Student: The target is a DUF7683 domain-containing protein from an unclassified Vibrio, possibly just one domain of it.

Target sequence: MSRVIRYFDKVTEDFVDEITLPDIALKELQESFGTSSDDPMYEVFPIGEQNSIFLKRYVDVNFDFVKFDYFLDYDAD

Starting minibinder, 82 residues: GKSIKEELEELMEEIEEFMREFGKKNGISEEDLNEMIDKLREWFEKDPEKAIKVLNRILKASSSRSKAYMIVKLLQIIALLQ

Folding the sequences together gives this model.
């Protein structure tokens, strides 16, 4: 079980890459993404500027929202 | 304002339109598209308030590929919960 950042080129729409996240407390993710305390967050969530500030505490990613769309995703395996 | 049911129906109509256009371009049969849409509607009707939040997240995606990615993942979740 892991959470990942997956991102796509805005212009070509191609999948670019994925970045595996370290273990992050679910409560922190829920607070950052504005969802309820009973949401296990198995769906895909778009990463915006505020989420990127939070996520940079855990991973060294250079977000470029001009070029890419970023998503928080859950991998059951 | 709009009722929860009215808002859900409007969002679902937008998603259905997208799925039919995207699926047609990608060779998905009309029969398979109808089945996918029916499963989404069934799942969303169980919790309309959650459905509205999920649909708004999908519709905010900037590209067709990103919307399709989010929808496919949602359908996979629905299949696992059956």
């Amino acid at each position: 079980m892991s959470r990942v950042i997956r991102y796509f080129d805005k212009v070509t729409e191609d999948f670019v890459d994925e970045i595996t996240l370290p273990d992050i407390a679910l409560k922190e993710l829920q607070e950052s993404f504005g969802t309820s305390s009973d949401d296990p967050m198995y769906e895909v969530f778009p990463i915006g500027e505020q989420n990127s500030i939070f996520l940079k505490r855990y991973v060294d990613v250079n977000f470029d929202f001009v070029k890419f769309d970023y998503f928080l995703d859950y991998d059951a395996d | 304002g709009k009722s929860i049911k009215e808002e859900l129906e409007e969002l679902m109509e937008e998603i259905e339109e997208f799925m039919r256009e995207f699926g047609k371009k990608n060779g998905i049969s009309e029969e398979d598209l109808n089945e996918m849409i029916d499963k989404l509607r069934e799942w969303f009707e169980k919790d309309p308030e959650k459905a509205i939040k999920v649909l708004n997240r999908i519709l905010k995606a900037s590209s067709s590929r990103s919307k399709a990615y989010m929808i496919v993942k949602l359908l996979q979740i629905i299949a696992l919960l059956q």

What is the site like?

Tutor: Target strands supply aromatic F8 and F71 and acidic D69 and D73. Loops add K10, E13 and the stretch from Y42 to P46. The binder meets them mainly through helices 3 and 4 and the loop between. Every structure and binding outcome we discuss is computed, not measured.

Student: Swaps are always in the binder, and the residues they touch are the target's. Loop residue S63 rests against E13. Which way does S63->H shift predicted affinity?

Tutor: Downward, so the starting design remains our baseline, the best so far. No reliable pose emerges; perhaps the ring is too bulky here.

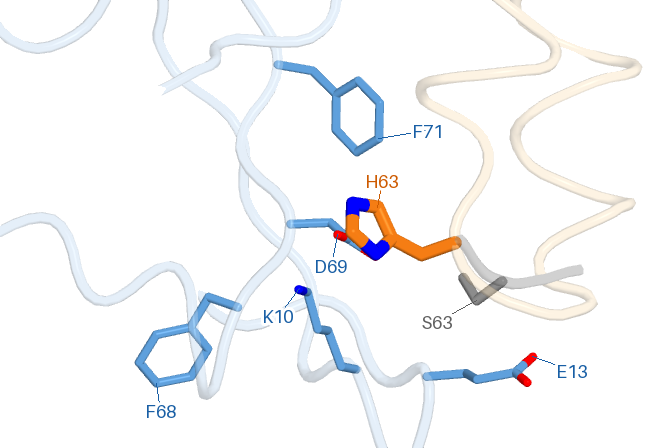
S63->H overlaid on the baseline pose near target E13, with the old side chain gray, the new one orange and target residues blue. Throughout, dashed lines are the polar contacts of just the one model drawn; the description keeps to bonds found in a majority of the models.

Student: In helix 3, K50 pairs with E43 and R57 lies against F45 and P46. In helix 4, S66 touches F71 and K73 pairs with D73. How would you characterise K50->Y/R57->E/S66->N/K73->L?

Tutor: Predicted binding is impaired, and the placement is uncertain. Removing positive charges that face an acidic site may contribute.

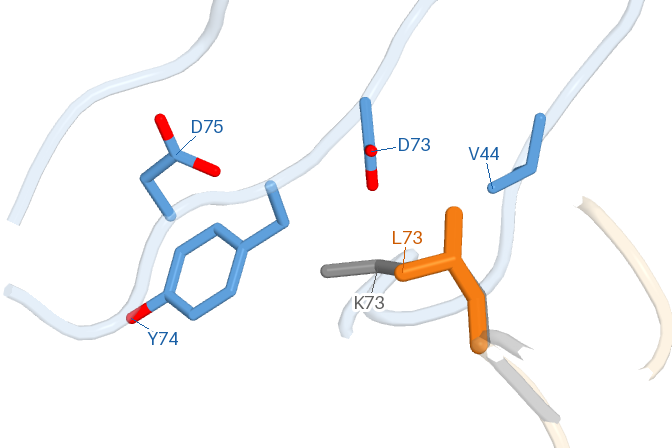
K73->L overlaid on the baseline pose near target V44 and D73.

Student: W43 in helix 2 grazes E43, and S66 touches F71. Y69 in helix 4 nestles among R6, F8, V44 and F71, hydrogen-bonding to D73. Is W43->H/S66->H/Y69->E predicted to be the better binder?

Tutor: No, predicted worse, with no trustworthy pose. Putting an acid beside target D73 in place of a well-packed ring is one plausible cause.

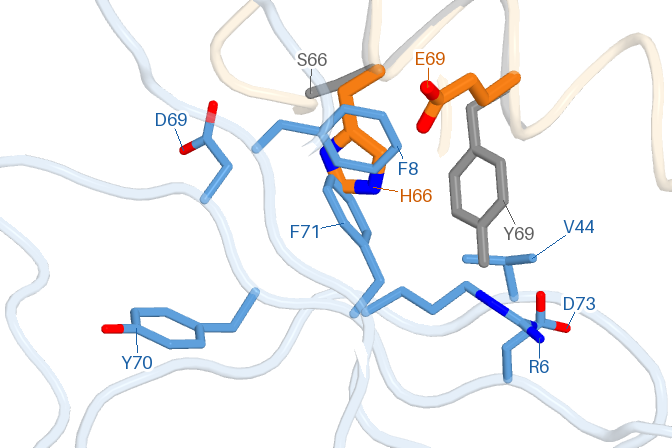
Y69->E/S66->H overlaid on the baseline pose near target F8, F71 and D73.

Student: Loop residue S62 hydrogen-bonds to D69, Y69 covers the aromatic patch, and I77 in helix 4 touches Y42 and E43. Will S62->Q/Y69->K/I77->F engage the target more strongly?

Tutor: No, less strongly in the prediction, which settles on no clear arrangement. Losing Y69 is again a suspect, though it is not isolated.

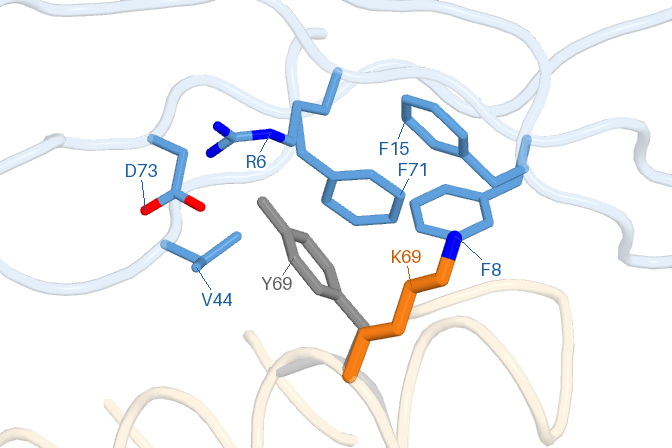
Y69->K overlaid on the baseline pose near target R6, F8, F71 and D73.

Student: V54 in helix 3 only brushes E43, while S62 bonds to D69 and S63 touches E13. What is the expected affinity change for V54->S/S62->R/S63->T?

Tutor: A large increase, making this the baseline. S54 hydrogen-bonds to E43, R62 lies against K10 despite their like charges, and T63 still touches E13. Binder L74 now meets E43, while K50 trades E43 for D38. A hydroxyl probably suits that glutamate better than valine does, but the three swaps share the credit.

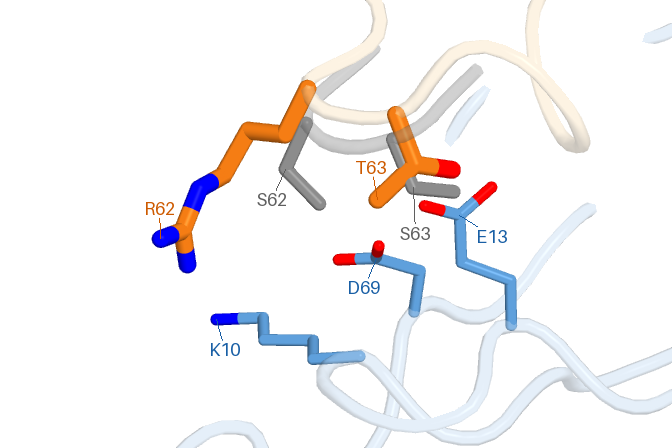
S63->T/S62->R with target K10, E13 and D69.

Student: Now K50 pairs with D38, R57 with E43, and K73 with D73 and D75. M70 in helix 4 covers V44, P46 and F71. Would K50->M/R57->T/M70->Q/K73->R strengthen the grip?

Tutor: No, the modelled grip weakens greatly, leaving no dependable pose. Lost salt bridges and a polar group on a hydrophobic patch could both matter.

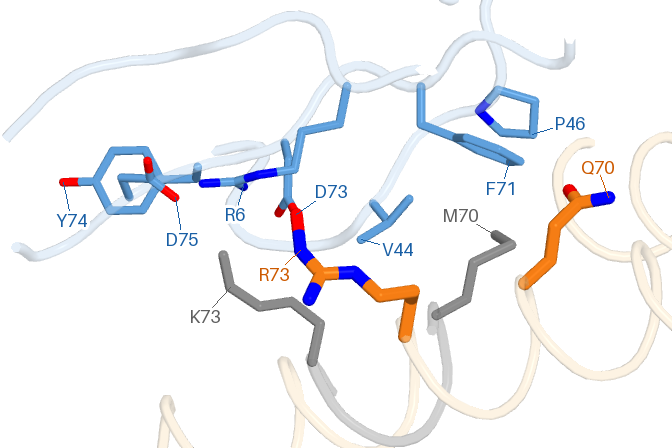
K73->R/M70->Q with target V44, P46, F71 and D73.

Student: Besides pairing with E43, R57 lies along F45 and P46. Which way does R57->Y alone shift affinity?

Tutor: Sharply downward in the prediction, without a convincing complex. Arginine likely suits this spot by offering both a long chain for packing and a positive tip, which tyrosine lacks.

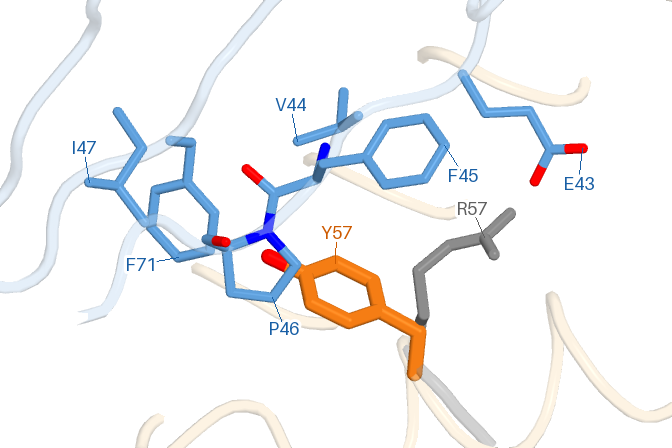
R57->Y overlaid on the baseline pose near target E43, F45 and P46.

Student: In helix 4, S64 skims E13, R65 touches F8 and bonds with E13, and K73 pairs with D73 and D75. How would you characterise S64->K/R65->Y/K73->E?

Tutor: Severely impaired predicted binding, with the pose unresolved. The reversed charge at 73 probably repels those aspartates, though the other swaps may hurt too.

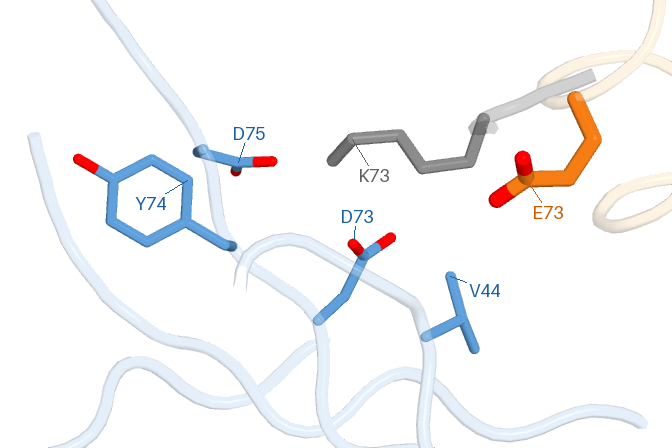
K73->E with target V44, D73, Y74 and D75.

Student: E31 in helix 2 and A51 in helix 3 lack steady contacts, S54 bonds to E43, and S64 skims E13. Is E31->K/A51->G/S54->V/S64->P predicted to bind better?

Tutor: No, far worse, and it cannot be placed reliably. Valine cannot make serine's hydrogen bond, and glycine and proline might disturb the helices.

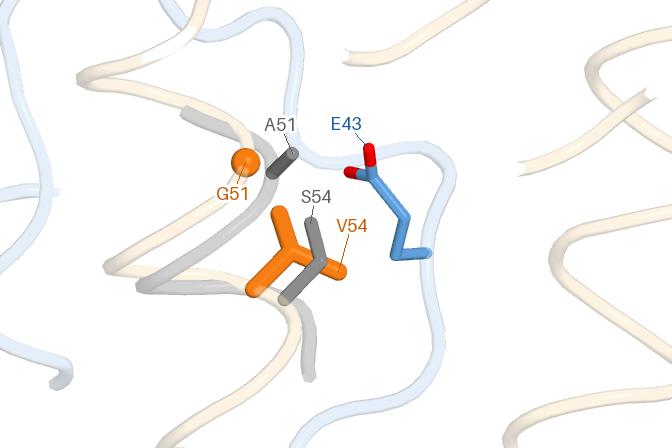
S54->V/A51->G with target E43.

Student: D32 in helix 2 has no steady partner, K50 pairs with D38, and T63 touches E13. Will D32->K/K50->H/T63->S engage the target more strongly?

Tutor: No, about as strongly by prediction, so the baseline stays. K32 remains unengaged, H50 hydrogen-bonds to E43, and S63 still touches E13, although R65 loses a bond to E13's backbone. This hints that the earlier gain owes more to S54 or R62 than to T63.

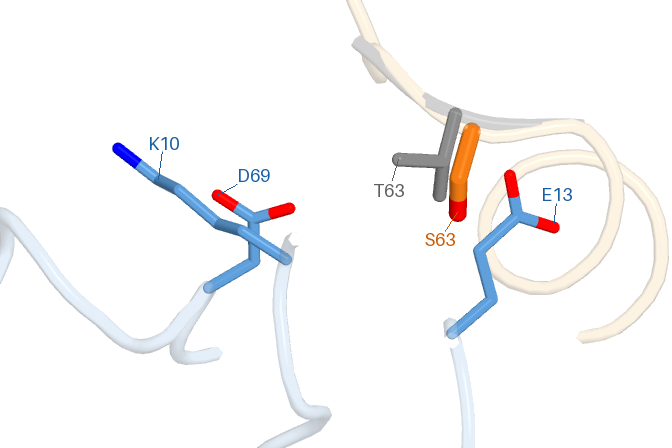
T63->S with target K10, E13 and D69.

Student: S66 sits against F71. What affinity change is expected for S66->M?

Tutor: A large increase, and this variant becomes the baseline. M66 reaches both F8 and F71. Binder R62 gains a hydrogen bond to K10's backbone and T63 one to E13, while R65 loses its F8 contact and E13 bonds. Binder D47 also nears like-charged D38. Methionine's flexible, nonpolar chain probably covers the two rings better than serine can.

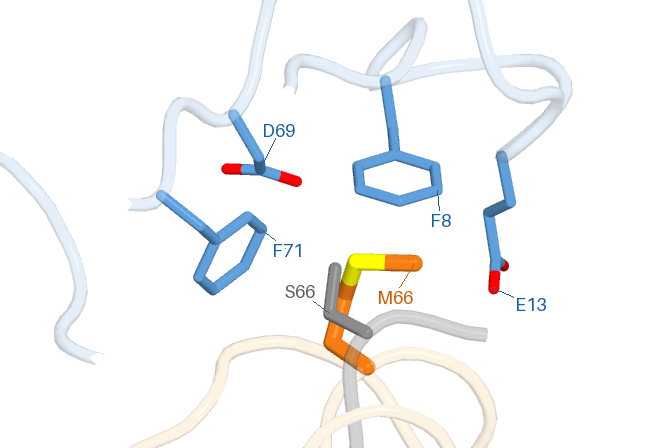
S66->M with target F8 and F71.

Student: S54 and R57 both hold E43, and K73 pairs with D73 and D75. Would S54->I/R57->L/K73->I strengthen the grip?

Tutor: No, the predicted grip is much weaker, with no credible docking. Hydrophobic replacements presumably leave those acids without partners.

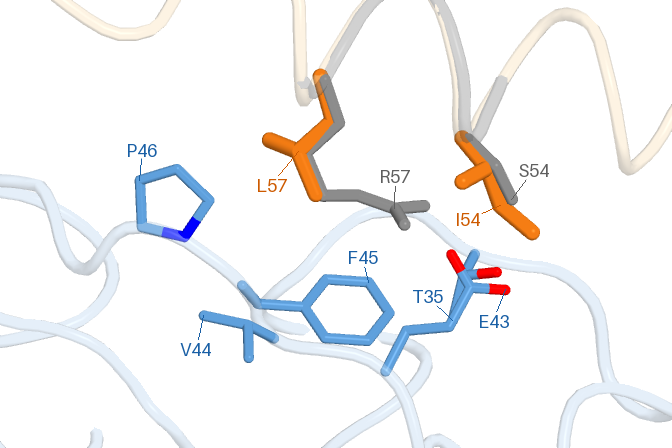
R57->L/S54->I overlaid on the baseline pose near target E43, F45 and P46.

Student: S54 bonds to E43, M66 covers F8 and F71, and I78 in helix 4 has no steady contact. Which way does S54->V/M66->S/I78->V move affinity?

Tutor: Predicted affinity drops steeply, and the binding geometry is unclear. The variant undoes swaps from both earlier gains, which likely explains it.

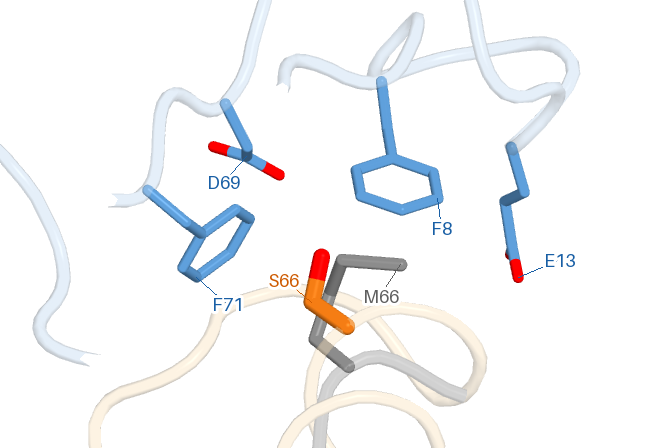
M66->S with target F8 and F71.

Student: In helix 3, A51 has no steady partner and K53 grazes S36. In helix 4, I77 touches Y42 and L80 brushes A76. How would you characterise A51->G/K53->A/I77->V/L80->A?

Tutor: Improved predicted binding, giving a new baseline. V77 keeps the Y42 contact, and the other three make no steady contact. Binder K73 exchanges its D75 salt bridge for a hydrogen bond to Y74's backbone. These contacts don't clearly explain the gain.

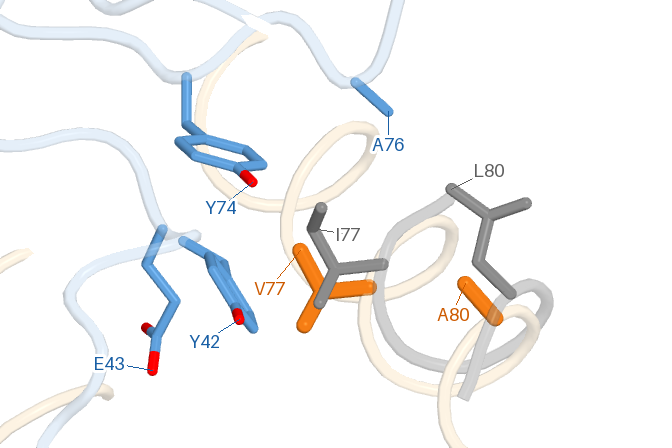
I77->V/L80->A with target Y42 and A76.

Student: Y69 contacts F8, V44 and F71 and bonds to D73. Further along helix 4, L74 touches E43 and V77 touches Y42. Is Y69->K/L74->R/V77->L predicted to be better?

Tutor: No, much worse, with no secure pose. Every variant replacing Y69 fares poorly, suggesting its ring and hydroxyl matter, although it never changes alone.

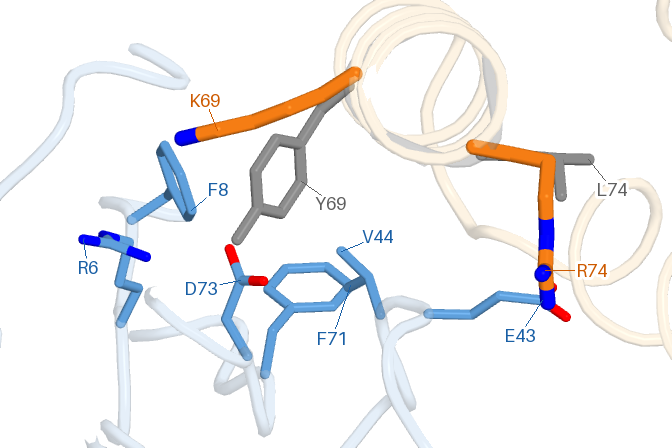
Y69->K/L74->R overlaid on the baseline pose near target F8, E43, F71 and D73.

Student: A53 has no steady contact, R62 pairs with D69 and bonds to K10's backbone, and L81 in helix 4 rests on Y42. Will A53->K/R62->S/L81->N engage the target more strongly?

Tutor: No, far less strongly in the model. K53 grazes S36, S62 keeps only a hydrogen bond to D69, and N81 leaves Y42. Binder T63 and R65 also lose bonds to E13 and T12's backbone, respectively. Loosening either end of the interface could be responsible.

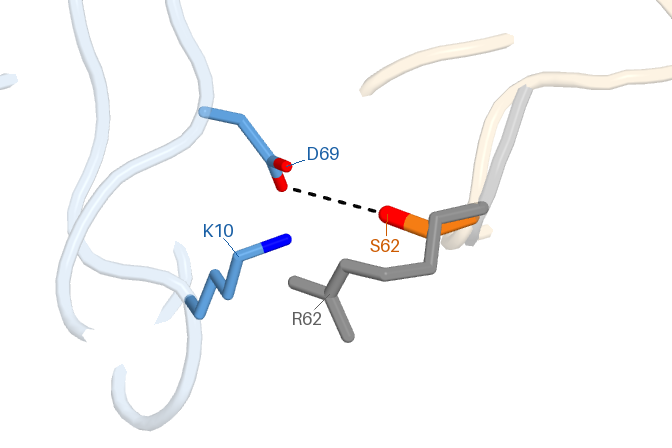
R62->S with target K10 and D69.

Student: F22 in helix 1 has no steady contact, R62 holds K10 and D69, and M66 covers F8 and F71. What is the expected affinity change for F22->M/R62->S/M66->K?

Tutor: A large decrease. M22 stays unengaged, S62 scarcely reaches D69, and R65 loses its bond to T12. K66 touches F71 and pairs with D69 but gives up F8. That salt bridge apparently cannot make up for the lost arginine and methionine contacts.

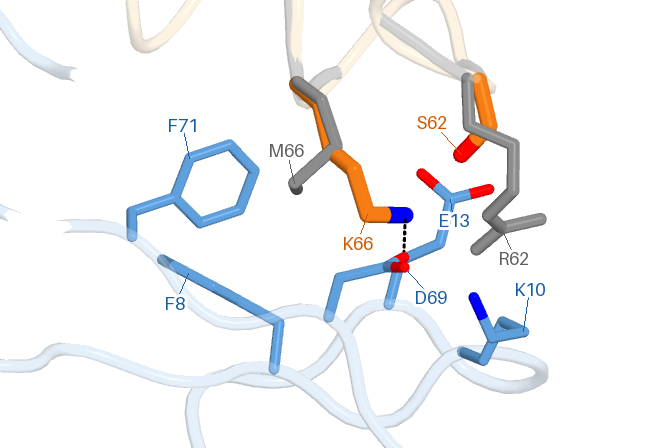
M66->K/R62->S with target F8, K10, D69 and F71.

Student: Which design comes out best overall?

Tutor: The one carrying A51->G/K53->A/V54->S/S62->R/S63->T/S66->M/I77->V/L80->A. It is predicted to bind far better than the start, with a confidently modelled interface.

Its sequence: GKSIKEELEELMEEIEEFMREFGKKNGISEEDLNEMIDKLREWFEKDPEKGIASLNRILKARTSRMKAYMIVKLLQVIAALQ

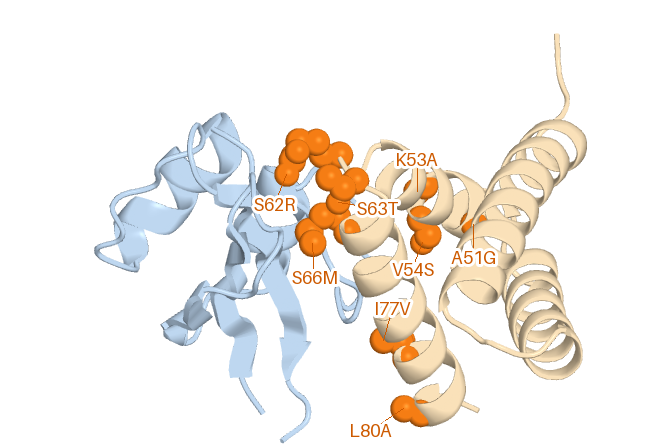
The final complex, target pale blue and binder pale orange, with side chains that differ from the start as orange spheres.

Student: So what does this target want from a binder?

Tutor: The predictions favor a hydrophobic centre, with binder M66, Y69 and M70 covering target F8, F71, V44 and P46, while nonpolar V77 and L81 meet Y42. Around it, they favor positive or hydrogen-bonding partners for the target's acids: S54 and R57 for E43, R62 for D69, and K73 and the Y69 hydroxyl for D73. Position 63 suits a small serine or threonine.

Single swaps give the clearest support for methionine at 66 and arginine at 57, and argue against histidine at 63; the rest is inferred from contacts and combined swaps. The predictions disfavor charged replacements for Y69, polar side chains at 66 or 70, and hydrophobic or acidic replacements for S54, R57 and K73.